The target is a DUF503 domain-containing protein from Chloroflexota: MVTISVLLTLHLPGVRSLKEKRAVVRSLTARLRGRLDLSAAEVGAQDQPRRAQIGFAVVSGDLATARRLAAEAQRFAAGELIGRAEIIDRAIEESVLHPD

The starting binder is a nanobody (VHH): QVQLVETGGGLVQPGGSLRLSCTASGYSYDDYSENWVRQAPGKGLEWLSGISQFTGRIYYVDSVKGRFTISRDNAKNTLYLQMNSLQPDDTAVYFCARVEFDVETNTITTYWGQGTQVTVSS

A model of the two together, with the target as the first chain:
Amino acid sequence: MVTISVLLTLHLPGVRSLKEKRAVVRSLTARLRGRLDLSAAEVGAQDQPRRAQIGFAVVSGDLATARRLAAEAQRFAAGELIGRAEIIDRAIEESVLHPD
Amino acid sequence: QVQLVETGGGLVQPGGSLRLSCTASGYSYDDYSENWVRQAPGKGLEWLSGISQFTGRIYYVDSVKGRFTISRDNAKNTLYLQMNSLQPDDTAVYFCARVEFDVETNTITTYWGQGTQVTVSS
Repeated sequence: MVTISVLLTLHLPGVRSLKEKRAVVRSLTARLRGRLDLSAAEVGAQDQPRRAQIGFAVVSGDLATARRLAAEAQRFAAGELIGRAEIIDRAIEESVLHPD
Repeated sequence: QVQLVETGGGLVQPGGSLRLSCTASGYSYDDYSENWVRQAPGKGLEWLSGISQFTGRIYYVDSVKGRFTISRDNAKNTLYLQMNSLQPDDTAVYFCARVEFDVETNTITTYWGQGTQVTVSS
């Protein structure tokens, strides 16, 4: 079993309130969950209106598939955020659990 | 290096339809997503729709869902946006954007076309 966790740090230059930020963040996380079947959430910078940290994770039986799903999610996020946010940092961690 | 060229823009009356094309050329990775984005006069960029090359999944912003349809022709390496029920507030420059992930460098790169003008006016 392979899991890949991705942490995106976003800058939202046009956002002026936490309400506006939460609309962007909820839209992205809902689409990651609903369209890509991922576990996704806002995980940091909740108090900052122009900053967000979004985490998501993929699980697969093999590393190659997990990597392709994680790459697709990152491409999706980068595309959908056009005009609303910039991805200013990405942290990625891969974990493997071996069956007995 | 990928080059993108948009065509199919023009002047159309409210309620009308247009189909935009984006032809890609040059080197390309196997794993990319393709997107339509627009910029109305005096406004910022607005993402409209995307399609993943890997999964074939299609996404729309709520405001165009049901009116716009994204598709592609792999043989022609061309992305399409069918726009129906056009209204004056759809007036914008429309861009295609390709997002690529380079696994070796762990980088995300976005390639842009030059855009095509769509004007919806009486």

The site is mostly helical and rich in arginine. It centres on the target's helix from Arg67 to Glu80, flanked by helical Arg31, Arg35 and Leu36, loop residue Ile82, and a strand carrying Arg90 and Ile92. Numbering is sequential along each chain and follows no antibody scheme.

All structures and effects on binding here are computed, so they are plausible estimates and not measurements. Each trial makes one or more swaps in the parent sequence, meaning the best binder so far, and is compared with it.

Problem 1. What happens with tyrosine in place of Asp31, in the binder's CDR1?

Solution. Predicted binding is weaker, and the parent sequence stays. Asp31 forms a salt bridge with target Arg68, which a neutral ring cannot reproduce. That may explain the loss, although the variant cannot be placed reliably on the target.

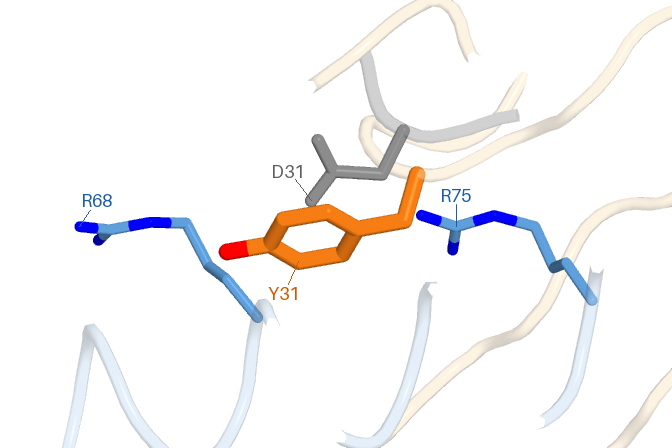
Tyrosine in place of Asp31 near target Arg68 and Arg75, with the old side chain gray, the new one orange and target residues blue. Each close-up shows one of several predicted models, with close polar atoms joined by dashes; only those that persist from model to model count as bonds in the text.

Problem 2. How does leucine in place of Ile108, in CDR3, fare?

Solution. Computed binding goes up, and Leu108 enters the parent sequence. Isoleucine rests against target Gln74, Ala78 and Arg90, while leucine meets Gln74, Arg75 and Arg90. The two are equal in size, so moving the branch outward probably improves the fit against these long side chains.

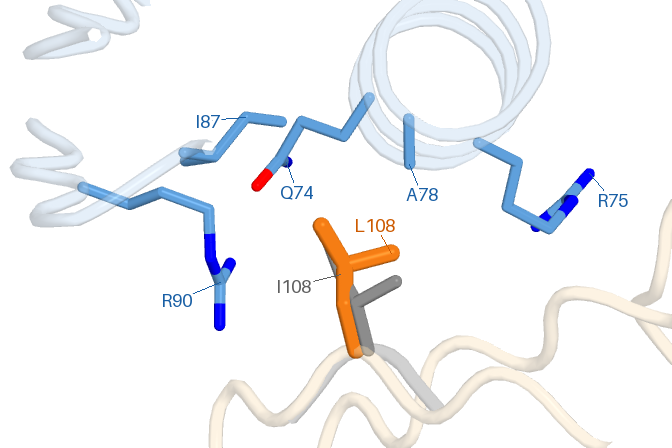
Leucine in place of Ile108, among target Gln74, Arg75, Ala78 and Arg90.

Problem 3. What follows from valine in place of Tyr32 in CDR1, with tyrosine in place of both Phe101 and Leu108 in CDR3?

Solution. The predicted effect is strongly negative, and none is kept. In the parent sequence, Tyr32 grazes target Arg75, while Phe101 and Leu108 both lie against target Gln74 and Arg75. The variant has no dependable modelled arrangement, so contacts cannot identify the harmful swap.

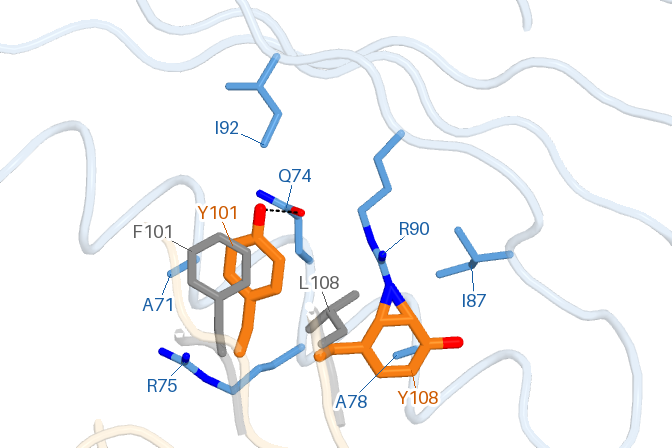
Tyrosine in place of both Phe101 and Leu108, near target Ala71, Gln74, Arg75 and Arg90.

Problem 4. What does leucine in place of Val99, in CDR3, do?

Solution. Computed binding goes down sharply, so valine remains. Val99 sits against target Arg75, and with leucine the binder's placement becomes uncertain. A side chain that branches farther from the backbone may fit this space poorly.

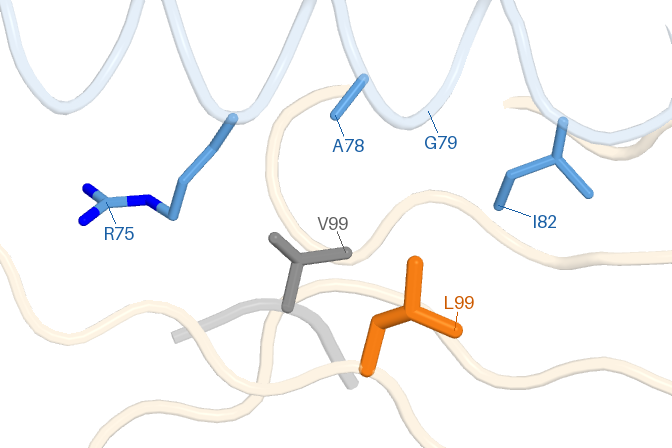
Leucine in place of Val99, beside target Arg75, Ala78, Gly79 and Ile82.

Problem 5. What comes of aspartate in place of Ser33 in CDR1, with tyrosine in place of Phe101?

Solution. Predicted binding is stronger, and both swaps carry forward. Serine only brushes target Arg75, whereas aspartate presses against it and forms a salt bridge. Tyr101 keeps the ring's contacts with target Ala71, Gln74 and Arg75, while binder Ser52 loses a hydrogen bond to target Glu72. The new charge pair is a plausible contributor, but neither swap is tested alone.

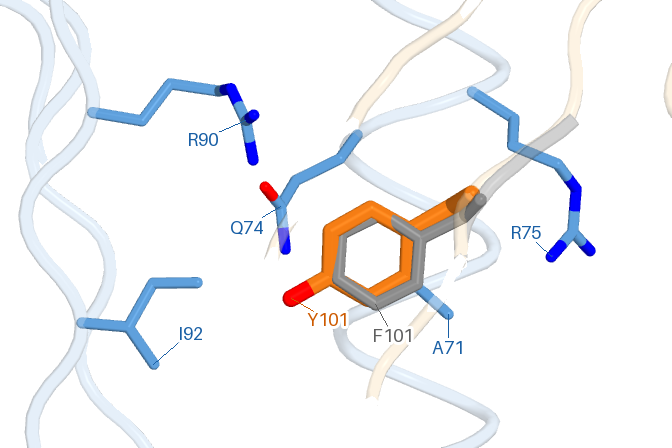
Tyrosine in place of Phe101, beside target Ala71, Gln74 and Arg75.

Problem 6. How does the design respond to isoleucine in place of Val99?

Solution. Computed binding is about level, and Val99 stays. Isoleucine keeps the contact with target Arg75 and also reaches Ala78. Like valine, it branches next to the backbone, which may be why it is tolerated where leucine is not.

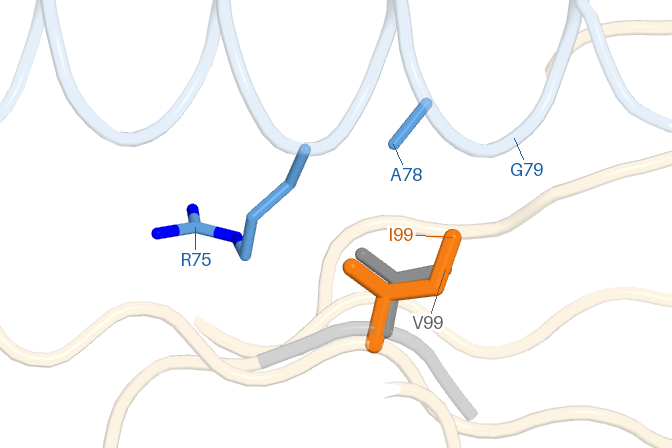
Isoleucine in place of Val99, near target Arg75, Ala78 and Gly79.

Problem 7. What is the effect of phenylalanine in place of Leu108?

Solution. Predicted binding is much weaker, so leucine is retained. In the current parent sequence it touches target Gln74, Arg75, Ala78 and Arg90. The ring loses Ala78, although binder Ser52 regains its hydrogen bond to target Glu72. A flat, bulky group probably nestles less well against the helix.

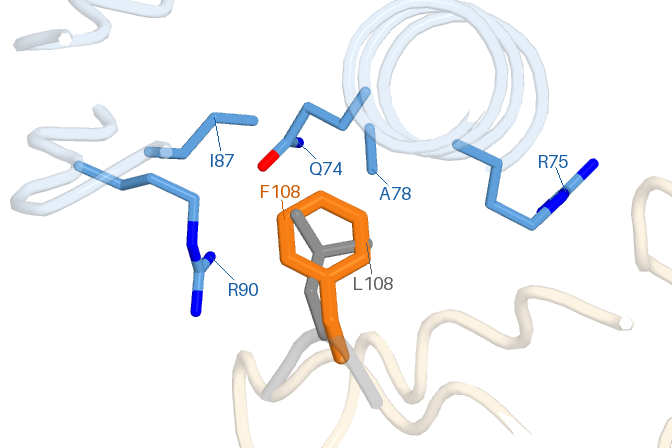
Phenylalanine in place of Leu108, among target Gln74, Arg75, Ala78 and Arg90.

Problem 8. What about threonine in place of Val103, in CDR3?

Solution. The predicted effect is roughly neutral, and the swap is not kept. Valine skims target Arg67, and the similarly sized but polar threonine makes no lasting contact, so there seems little to lose. Binder Asn106 also gives up a hydrogen bond to target Arg90.

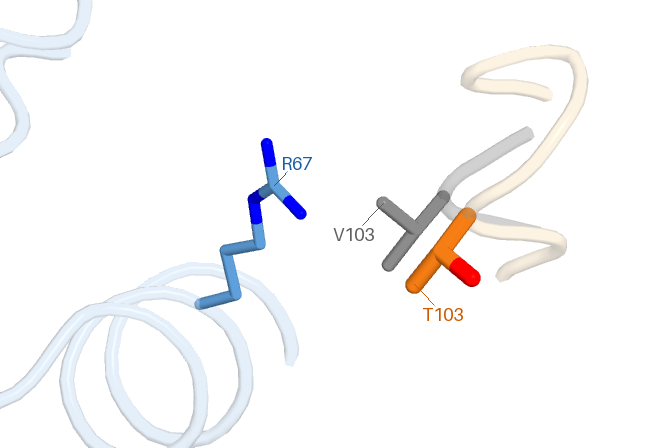
Threonine in place of Val103, near target Arg67.

Problem 9. How does histidine in place of Tyr59, in CDR2, compare?

Solution. Predicted binding hardly changes, and the parent sequence stands. Both rings lie against target Arg35 and Phe76, and histidine adds a hydrogen bond to that arginine. Meanwhile binder Asp31 loses its salt bridge with target Arg68, perhaps offsetting the gain.

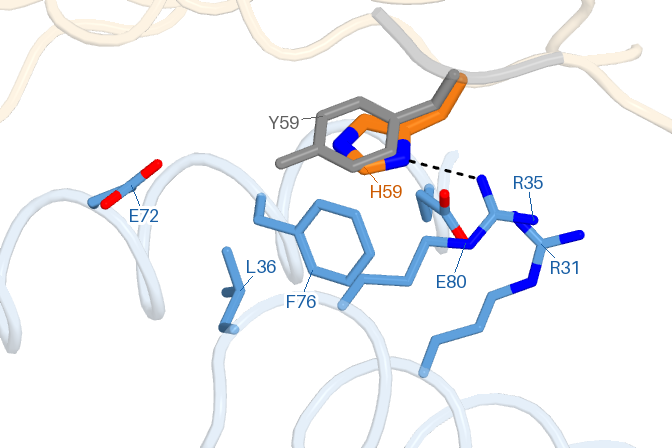
Histidine in place of Tyr59, beside target Arg35 and Phe76.

Problem 10. What results from glutamate in place of Val99, phenylalanine in place of Tyr101 and aspartate in place of Leu108?

Solution. Computed binding drops steeply, and all three are discarded. The original residues all lean on target Arg75, and no reliable complex emerges for the variant. Acids might seem suited to nearby arginines, but burying charge where hydrocarbon once sat can be costly, which is one possible explanation.

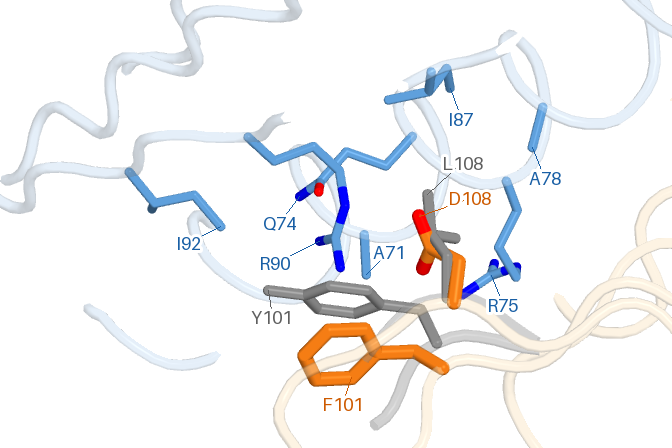
Phenylalanine in place of Tyr101 and aspartate in place of Leu108, laid onto the parent sequence's pose near target Gln74, Arg75 and Arg90.

Problem 11. What happens with tryptophan in place of Asp33?

Solution. The predicted effect is negative, so Asp33 stays. Tryptophan spreads over target Glu72, Arg75 and Phe76, and binder Ser52 and Phe54 gain contacts with Glu72. The salt bridge to Arg75 disappears, however, and the extra contact apparently does not repay it.

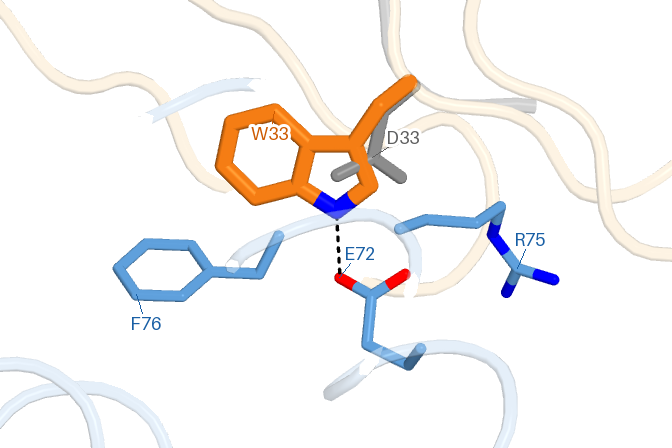
Tryptophan in place of Asp33, beside target Glu72, Arg75 and Phe76.

Problem 12. How do serine in place of Arg57, in CDR2, and aspartate in place of Leu108 fare together?

Solution. Predicted binding is far weaker, and neither is adopted. Binder Arg57 pairs with target Glu72, touches Leu36 and hydrogen-bonds to the backbone of Arg35, while serine holds none of these. Asp108 gains a salt bridge with target Arg90 but gives up leucine's packing. Either loss could be responsible.

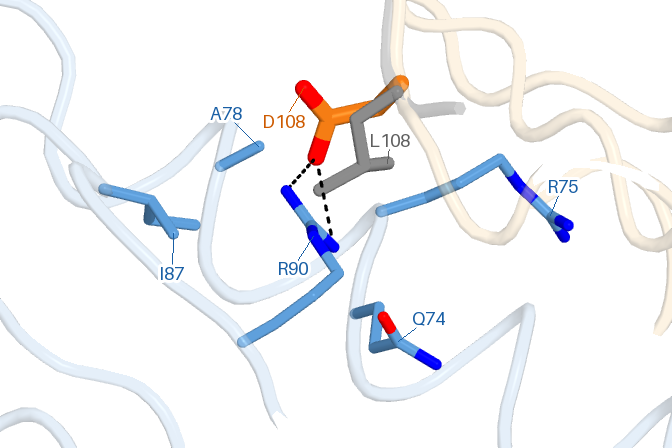
Aspartate in place of Leu108, near target Gln74, Ala78 and Arg90.

Problem 13. What does valine in place of Asn106, in CDR3, do?

Solution. Computed binding holds about steady, and Asn106 remains. Valine loses the side-chain hydrogen bond to target Arg90 and the contact with Ile92. Its backbone still bonds to Arg90, which may explain the tolerance, since that bond needs no particular side chain.

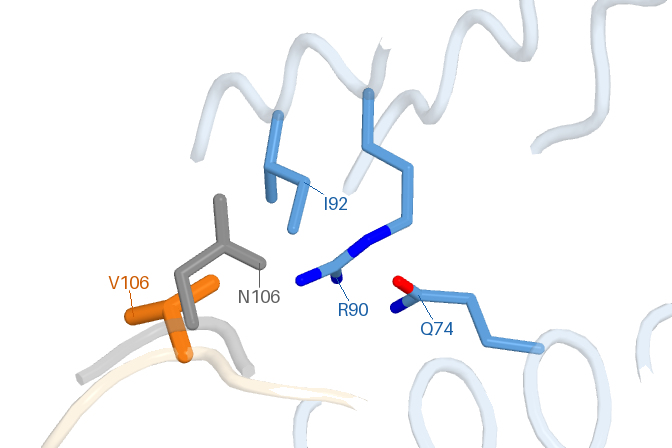
Valine in place of Asn106, beside target Gln74, Arg90 and Ile92.

Problem 14. What about leucine in place of Val103?

Solution. The predicted effect is positive, and Leu103 joins the parent sequence. Valine scarcely reaches target Arg67, but the longer leucine lies against both Arg67 and Arg68, probably using their hydrocarbon stems. Binder Tyr101 also gains a hydrogen bond to target Gln74, as Asn106 loses one to target Arg90.

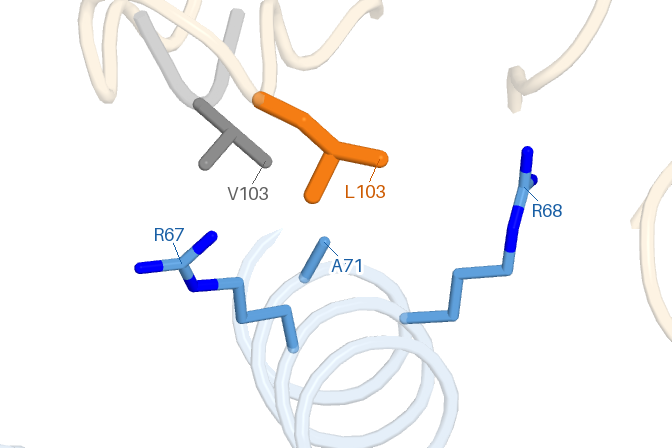
Leucine in place of Val103, near target Arg67, Arg68 and Ala71.

Problem 15. What follows from tyrosine in place of Asp33, with histidine in place of Ser52 in CDR2?

Solution. Computed binding goes down, and both are set aside. Tyr33 touches target Arg75, Phe76 and Gly79 and hydrogen-bonds to Glu80, while His52 settles against target Glu72. Yet the salt bridges from binder Asp33 to target Arg75 and from binder Asp31 to target Arg68 vanish. As with tryptophan, a ring seems a poor trade for the acid at position 33.

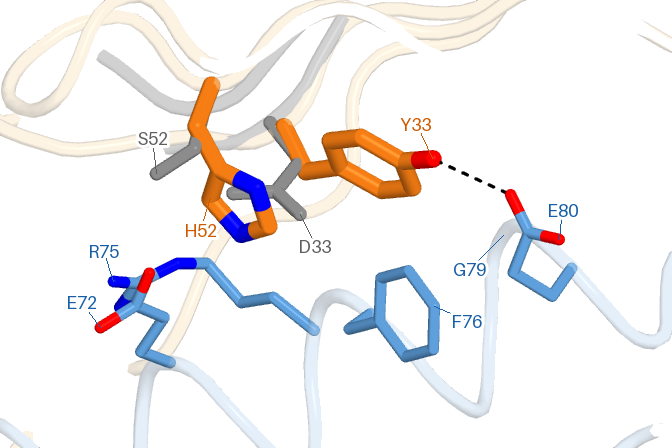
Tyrosine in place of Asp33 and histidine in place of Ser52, near target Glu72, Arg75, Phe76 and Glu80.

Problem 16. What comes of threonine in place of Asn35 in CDR1, tyrosine in place of Asn106 and valine in place of Leu108?

Solution. Predicted binding weakens greatly, leaving the parent sequence unchanged. Beforehand, binder Asn35 lies at the edge of target Gly79, Asn106 meets target Arg90 and Ile92, and Leu108 spans helix and strand. The variant's position is too uncertain to show which change matters.

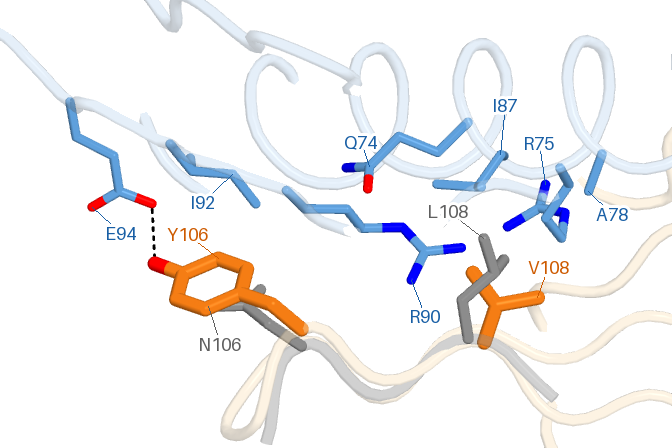
Valine in place of Leu108 and tyrosine in place of Asn106, near target Gln74, Arg90 and Ile92.

Problem 17. What results from glutamine in place of Asp31, plus histidine in place of Phe54 and glutamate in place of Tyr59 in CDR2?

Solution. Computed binding goes up, and all three carry forward. Glu59 keeps tyrosine's contacts and adds salt bridges with target Arg31 and Arg35, which may outweigh the like charge of nearby target Glu80. Gln31 exchanges salt bridges with target Arg68 and Arg75 for packing against the first and a hydrogen bond to the second. His54 rests on Arg68 as phenylalanine does. The gain belongs to the set, since no swap is isolated.

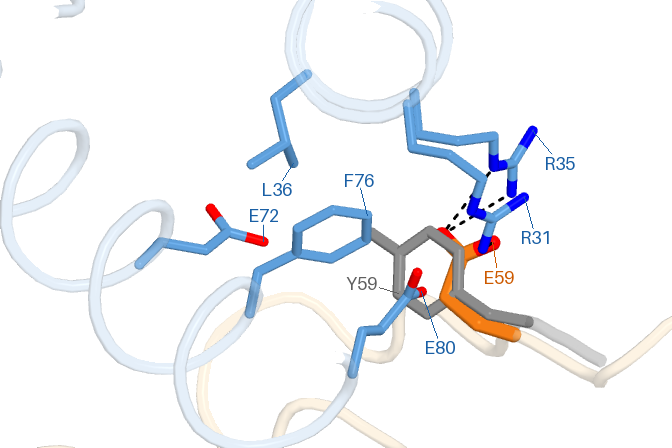
Glutamate in place of Tyr59, among target Arg31, Arg35, Phe76 and Glu80.

Problem 18. How do lysine in place of Arg57 and tryptophan in place of Leu108 fare?

Solution. The predicted effect is large and negative, so neither stays. Lysine keeps the positive charge but shifts to target Arg35, abandoning Leu36, Phe76 and the Glu72 salt bridge. Tryptophan reaches target Ala78 and Ile87 but leaves Arg75. New hydrogen bonds elsewhere apparently fail to compensate.

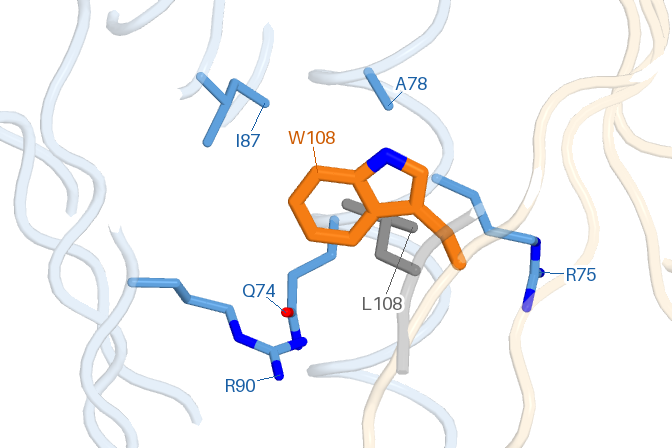
Tryptophan in place of Leu108, among target Gln74, Ala78, Ile87 and Arg90.

Problem 19. What happens with glutamine in place of His54, leucine in place of Arg57 and histidine in place of Leu108?

Solution. Computed binding falls a long way, and the parent sequence holds. Gln54 loses target Arg68, and Leu57 touches target Arg35 but cannot pair with Glu72. His108 meets target Ala78 and hydrogen-bonds to Arg90, yet no longer covers Gln74 or Arg75. Any of these losses may contribute.

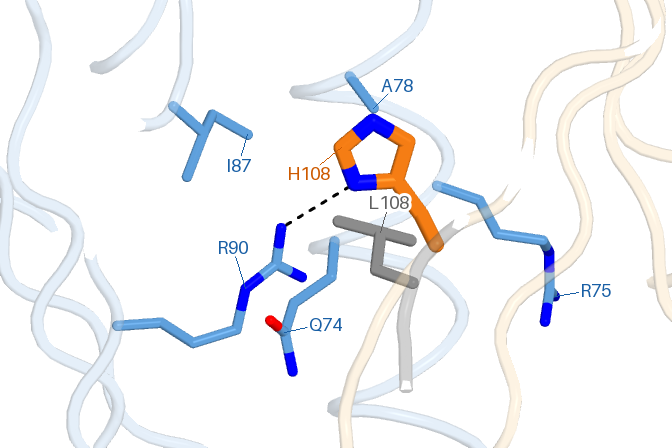
Histidine in place of Leu108, near target Gln74, Arg75, Ala78 and Arg90.

The best design overall comes from trial 17: QVQLVETGGGLVQPGGSLRLSCTASGYSYDQYDENWVRQAPGKGLEWLSGISQHTGRIEYVDSVKGRFTISRDNAKNTLYLQMNSLQPDDTAVYFCARVEYDLETNTLTTYWGQGTQVTVSS

It differs from the start by Gln31, Asp33, His54, Glu59, Tyr101, Leu103 and Leu108. Its predicted binding is far stronger, and its interface is modelled with confidence.

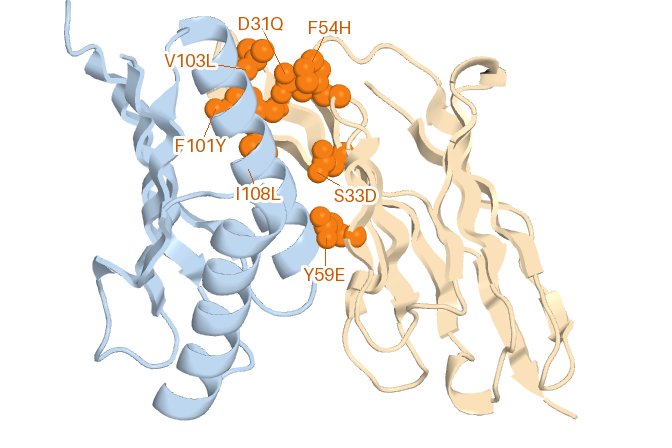
The whole final complex, with the target pale blue, the binder pale orange and side chains that differ from the start as orange spheres.

Against this target, the predictions favor a binder that meets arginines with both acids and snug nonpolar surfaces. Binder Asp33 pairs with target Arg75, and Glu59 with target Arg31 and Arg35, while binder Arg57 and Thr55 engage target Glu72. In CDR3, they favor valine or isoleucine at 99, an aromatic ring at 101, and leucine at both 103 and 108, with the backbone at 106 bonding to target Arg90. Framework Val37, Leu45 and Trp112 surround target Ile82, though no trial tests them.

The predictions argue against aromatic side chains at binder positions 31, 33 and 108, and against leucine at 99. Replacing Arg57 or putting acids at 99 and 108 also looks unfavorable, although that evidence comes only from combined swaps.